The target is a DNA-binding domain protein from unclassified Caudoviricetes, and the sequence may be one domain of it.

Target: MNNEEVISLIKIYIDDHFAGSQSQYAESMNVSPQFVSAVLRNKKSPSKQMMEHIGVEKIVTTSYKSK

Starting nanobody, numbered sequentially along the chain: EVQLQASGGGLVQAGGSLRLSCAASRSISNSNSMGWYRQAPGKQRELVASILGSGNTVYPDSVKGRFAISRDNAENTVYLQMNSLKPEDTAVYYCNTFLRGRKSFWGQGTQVTVSS

In silico complex, binder last:
Amino acid sequence: MNNEEVISLIKIYIDDHFAGSQSQYAESMNVSPQFVSAVLRNKKSPSKQMMEHIGVEKIVTTSYKSK
Amino acid sequence: EVQLQASGGGLVQAGGSLRLSCAASRSISNSNSMGWYRQAPGKQRELVASILGSGNTVYPDSVKGRFAISRDNAENTVYLQMNSLKPEDTAVYYCNTFLRGRKSFWGQGTQVTVSS
């Protein structure tokens, strides 16, 4: 799942549960409305609570290749 | 689709308690989150409690320490225990869930009225 798909799920959640109100969603997630806007513009990663409410988690992987 | 029915509201004096129930029409064991929301006349709907798939709970400061959400997956039911109720808690209370790829519908809420 890429960043755009995660953002789409967050938009669906905001629409379904807060009638599109980013300010009410932000208050519920204990973040600023500015932070929510930045997440929706793909400028910042969602908070842990924002991800957990839609059932996603951030995975960091490491790989190596020979030169 | 998931249908949710909230019940248990009523008239209570300030300082009193109520326990709300939310029965789901389908299994909620796969829900990413379950939440209680409220809407007072002329106000926007706000989250008052959520329980996540991890079991973690989230509350806004306005109810933290007074409200407690819990979930019984075997009974497909979510509860909201409301203690130390205040007149500003007066609202219609709704429950809903989030499942990826499924649409949920807001059912009728249950009226909670807290008198001074």

All structures and changes in binding described here are computed predictions, not measurements.

Problem: What does L52T do in the nanobody's CDR2?

Solution: Predicted affinity decreases. L52 rests against E52 and H53 on a target helix, while the variant has no reliable pose. Threonine is shorter and more polar, so it probably covers that surface less well.

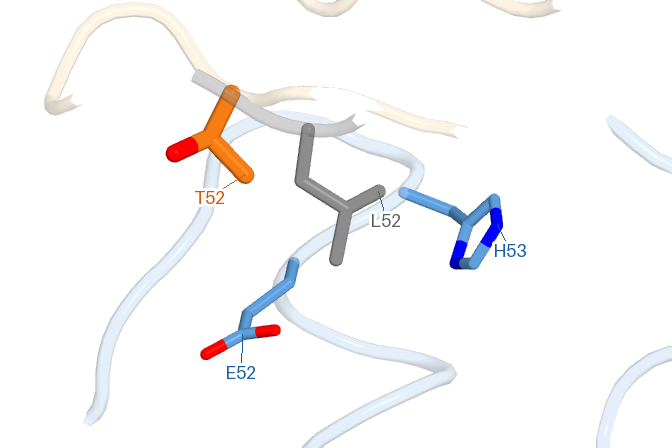
L52T beside target E52 and H53, with the old side chain gray, the new one orange and target residues blue. Each close-up shows one of several predicted models, with close polar atoms joined by dashes; some don't hold up in repeat predictions, and the text doesn't count them.

Problem: How does the starting design respond to S50Q with L52V?

Solution: The pair scores below it. Nanobody S50 donates or accepts a hydrogen bond with target H53, which L52 also touches. Glutamine may crowd that spot and valine may fall short of it, but the variant's placement is uncertain and the effects cannot be separated.

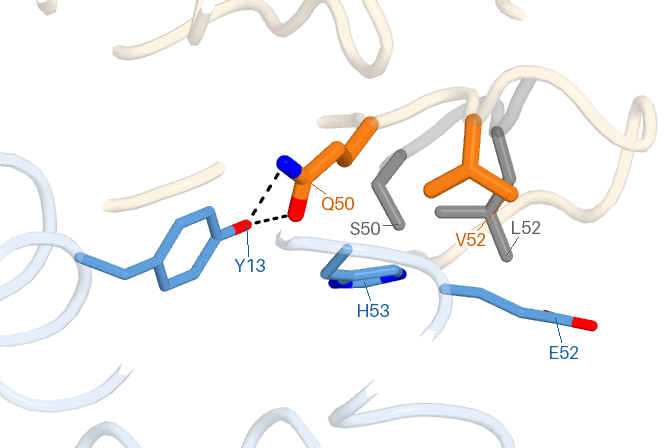
S50Q and L52V with target Y13, E52 and H53.

Problem: What about F98P and R100I together in CDR3?

Solution: Predicted affinity is lower. F98 lies against target Y13, H17 and I54, and R100 against target L9. The variant does not settle into a trustworthy pose. Proline removes an aromatic ring and restricts the backbone, a plausible cost, though R100I may contribute too.

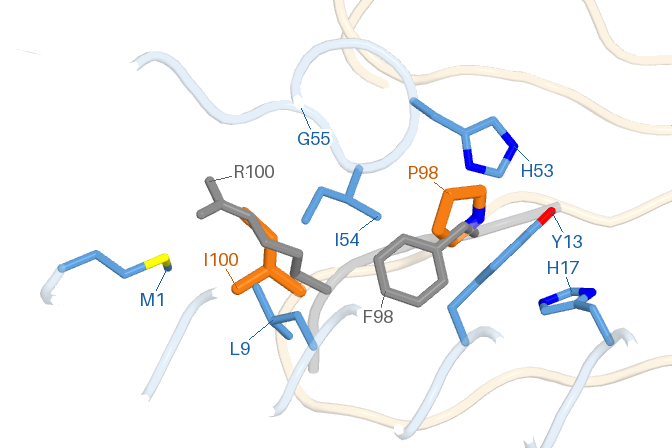
F98P and R100I among target residues including L9, Y13, H17 and I54.

Problem: What happens with V58L in CDR2?

Solution: It scores level with the starting design, which stays the current lead. Valine touches target Q49 and H53, whereas leucine touches only Q49. The extra carbon finds no new partner here.

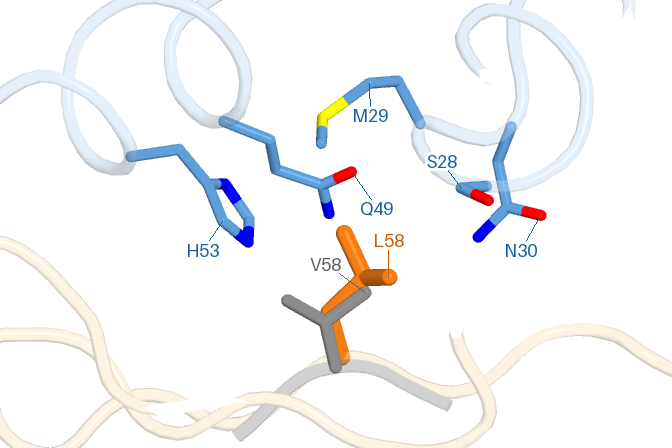
V58L near target M29, Q49 and H53.

Problem: What is the effect of R100H alone?

Solution: It scores below the current lead. Arginine's long side chain reaches target L9, and the shorter histidine may not. Without a dependable pose for the variant, that remains a guess.

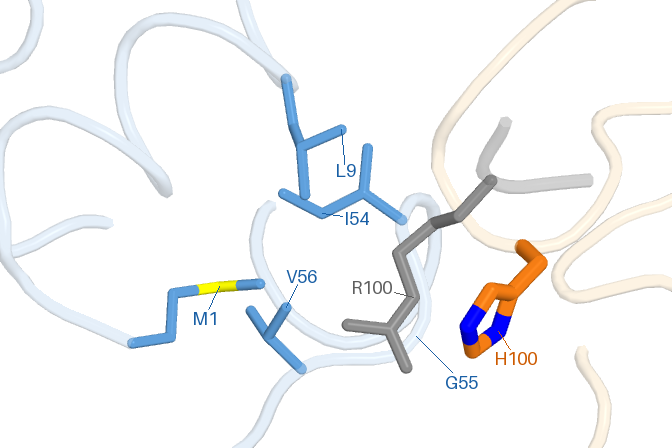
R100H laid onto the earlier design's pose, near target L9, I54 and G55.

Problem: How do N32D in CDR1 and Y59F in CDR2 fare together?

Solution: Predicted affinity decreases, and the model cannot place the variant with confidence. N32 sits against target I54 and G55, while Y59 has no consistent contact. A negative charge beside that nonpolar patch is the likelier problem, although this step does not isolate it.

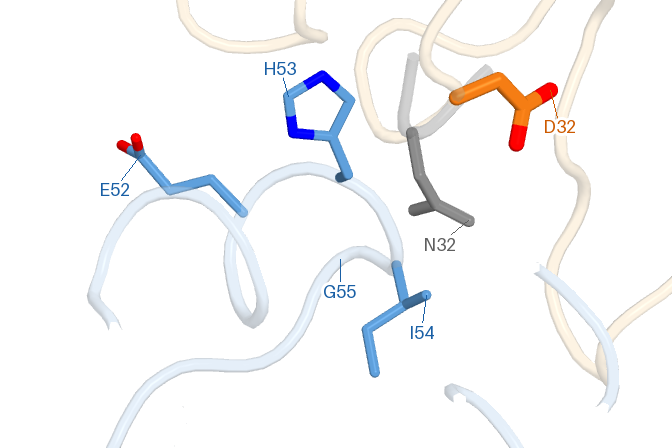
N32D laid onto the earlier design's pose, near target H53, I54 and G55.

Problem: What if V58L is combined with G101T in CDR3?

Solution: Predicted affinity increases, and both mutations enter the current lead. L58 now touches target M29 as well as Q49 and H53. Like the glycine before it, T101 makes no lasting contact, but its surroundings change. Nanobody R102 replaces R100 against target L9, and N96 trades packing on target H17 for a hydrogen bond, while T97 loses its backbone bond to that histidine.

Since V58L alone changed little, the gain may involve threonine reshaping the loop. G101T is untested alone, so the credit goes to the pair.

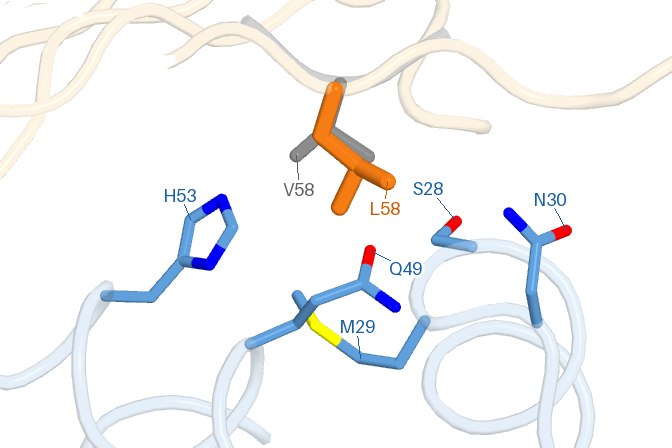
V58L with target M29, Q49 and H53.

Problem: What does N32I do in CDR1?

Solution: Predicted affinity is much higher, and the mutation joins the current lead. N32 touches target I54 and G55 and hydrogen-bonds to the I54 backbone. Isoleucine gives up that bond but packs against H53, I54 and G55, while nanobody S33 loses its contacts with H53. Nonpolar coverage appears to be worth more here than the lost hydrogen bonds.

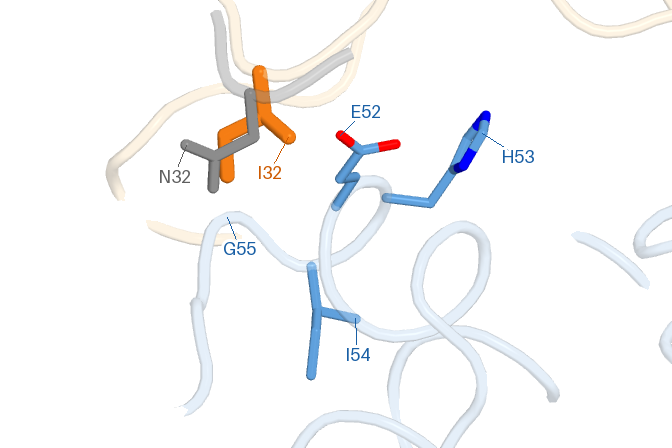
N32I beside target H53, I54 and G55.

Problem: How does L58R compare with the current lead?

Solution: It scores far below. Leucine's packing against target M29, Q49 and H53 gives way to a hydrogen bond with the backbone of target S28. That bond seems a poor exchange for a compact hydrophobic fit.

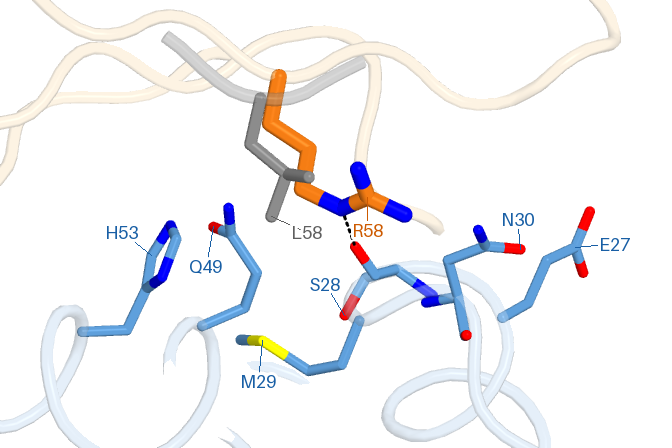
L58R with target S28, M29, Q49 and H53.

Problem: What follows from R102N in CDR3?

Solution: Predicted affinity decreases. Arginine lies along target L9 and hydrogen-bonds to the backbone of I54 and G55. Asparagine keeps only the L9 contact, probably because it is too short to reach the backbone at the end of that helix.

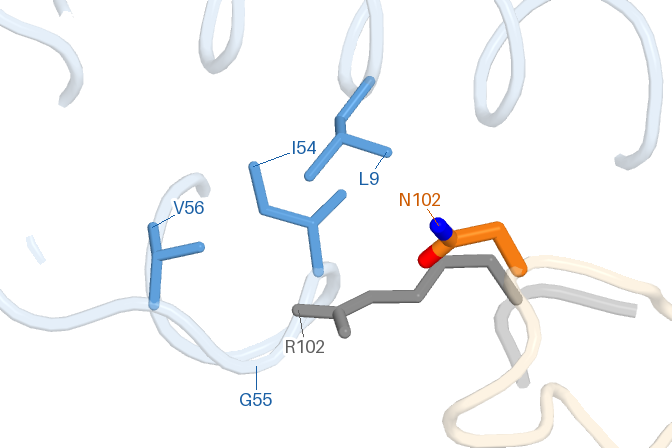
R102N near target L9, I54 and G55.

Problem: What does Y59F do by itself?

Solution: Predicted affinity is essentially unchanged, and the current lead keeps its tyrosine. Either ring only grazes target N30, so the hydroxyl seems to matter little. This points toward N32D as the trouble in the earlier pair, though the background now differs.

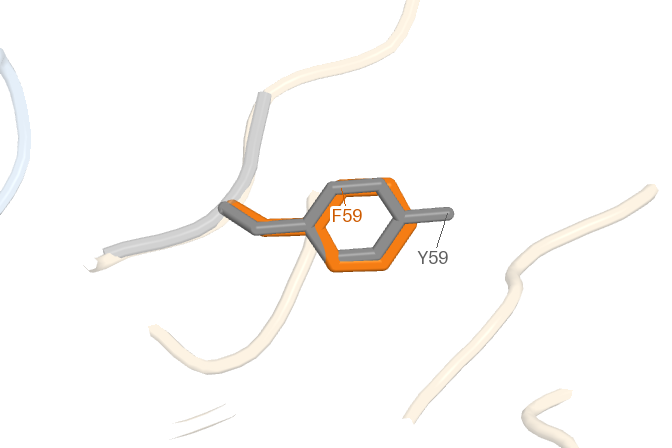
Y59F, with no target residue close enough to be drawn.

Problem: How does L58E fare?

Solution: Predicted affinity is much lower. Glutamate still touches target Q49 and H53 and even hydrogen-bonds to both. However, it loses M29 and brings a negative charge close to target E52, and nanobody S50 loses its bond to H53. As with arginine, new hydrogen bonds apparently cannot pay for putting a charge in this spot.

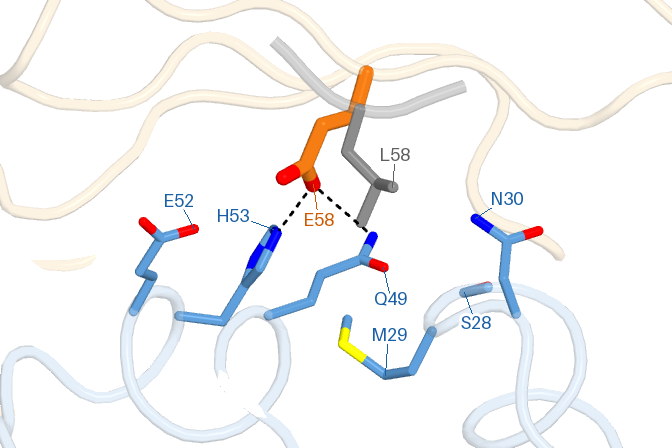
L58E with target M29, Q49, E52 and H53.

Problem: What happens when L52S in CDR2 accompanies N96T in CDR3?

Solution: The variant scores far below the current lead, with no convincing pose. The mutations alter both L52's packing against target E52 and H53 and N96's hydrogen bond to target H17. Either could be responsible, though the result agrees with the earlier losses from shortening L52.

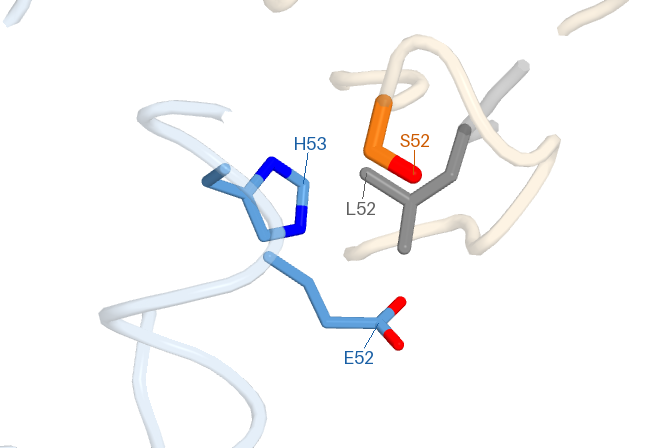
L52S beside target E52 and H53.

Problem: What about N96V alone?

Solution: Predicted affinity is lower. Valine touches target H17 but cannot keep asparagine's hydrogen bond. Nanobody Y37 and S104 form bonds to H17 instead, and F98 loses its contact with it. The original arrangement around this histidine seems to suit it better.

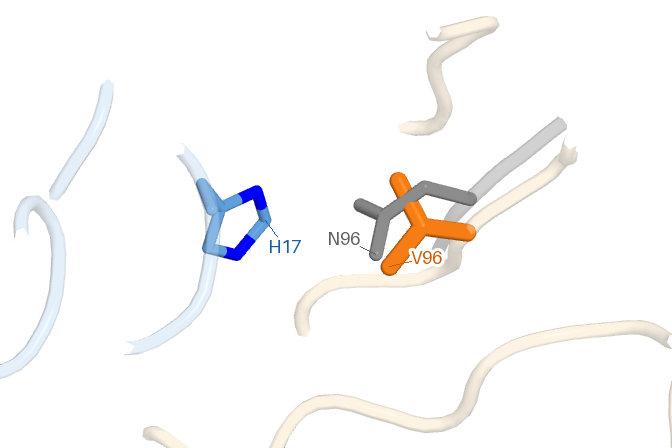
N96V beside target H17.

Problem: How do F98Y and S104T perform together in CDR3?

Solution: They score above the current lead, and both are carried forward. Y98 keeps phenylalanine's contacts with target Y13, H17 and I54 and adds H53. T104 packs against H17, where serine only brushed D16 and H17. Nanobody R45 and R102 lose bonds to the backbone of target D16 and G55, respectively. Fuller packing may outweigh those losses, but neither mutation can be credited alone.

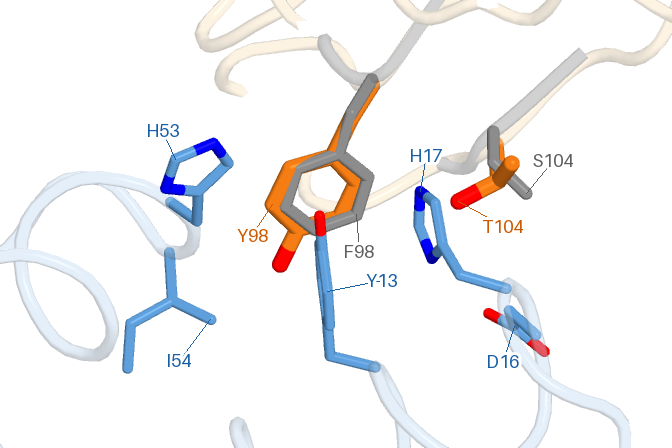
F98Y and S104T with target Y13, D16, H17, H53 and I54.

Problem: What does T104L do?

Solution: Predicted affinity decreases. Leucine touches target D16 as well as H17, but its neighbors give ground. Nanobody N96 loses its hydrogen bond to H17, W106 its packing on H17, and Y98 its contact with target I54. The larger side chain probably crowds the site.

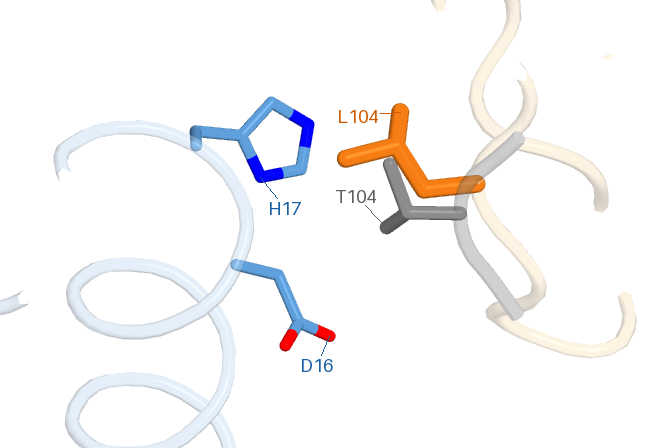
T104L beside target D16 and H17.

The best design overall carries N32I, V58L, F98Y, G101T and S104T. Its predicted affinity is far higher than the starting nanobody's, and its interface is modelled with confidence.

Final sequence: EVQLQASGGGLVQAGGSLRLSCAASRSISNSISMGWYRQAPGKQRELVASILGSGNTLYPDSVKGRFAISRDNAENTVYLQMNSLKPEDTAVYYCNTYLRTRKTFWGQGTQVTVSS

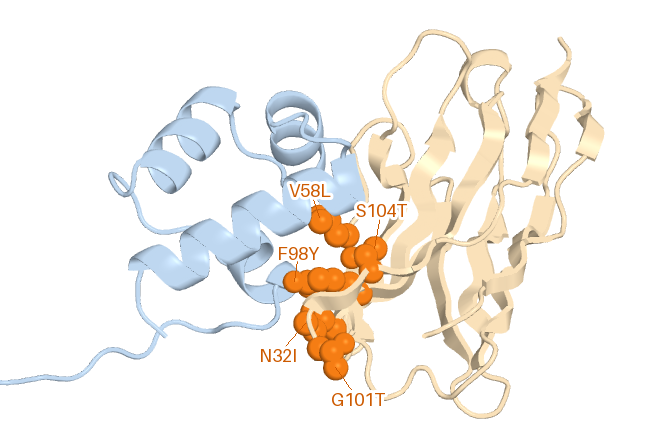
The whole final complex, with the target pale blue, the nanobody pale orange and the side chains that differ from the start as orange spheres.

The predictions favor a binder that fits closely around two target histidines, H17 and H53. At H17, they favor a hydrogen bond from nanobody N96, a small side chain such as threonine at 104, and an aromatic ring at 98 that also spans target Y13, H53 and I54. Framework residues Y37, R45 and W106 complete that side, though they were never varied.

Around target H53, the favored nanobody keeps S50 as a hydrogen-bond partner, with leucine at 52 and leucine at 58 reaching toward target M29. Isoleucine at 32, covering target I54 and G55, gives the clearest gain from a single mutation. Arginine at 102 has the length to touch both target L9 and the I54 backbone, and T101 comes with that loop arrangement.

The predictions disfavor either charge at nanobody position 58, shorter side chains at 52 or 102, valine at 96 and leucine at 104. Aspartate at 32 and proline at 98 are also suspect, although each was tested only in a pair.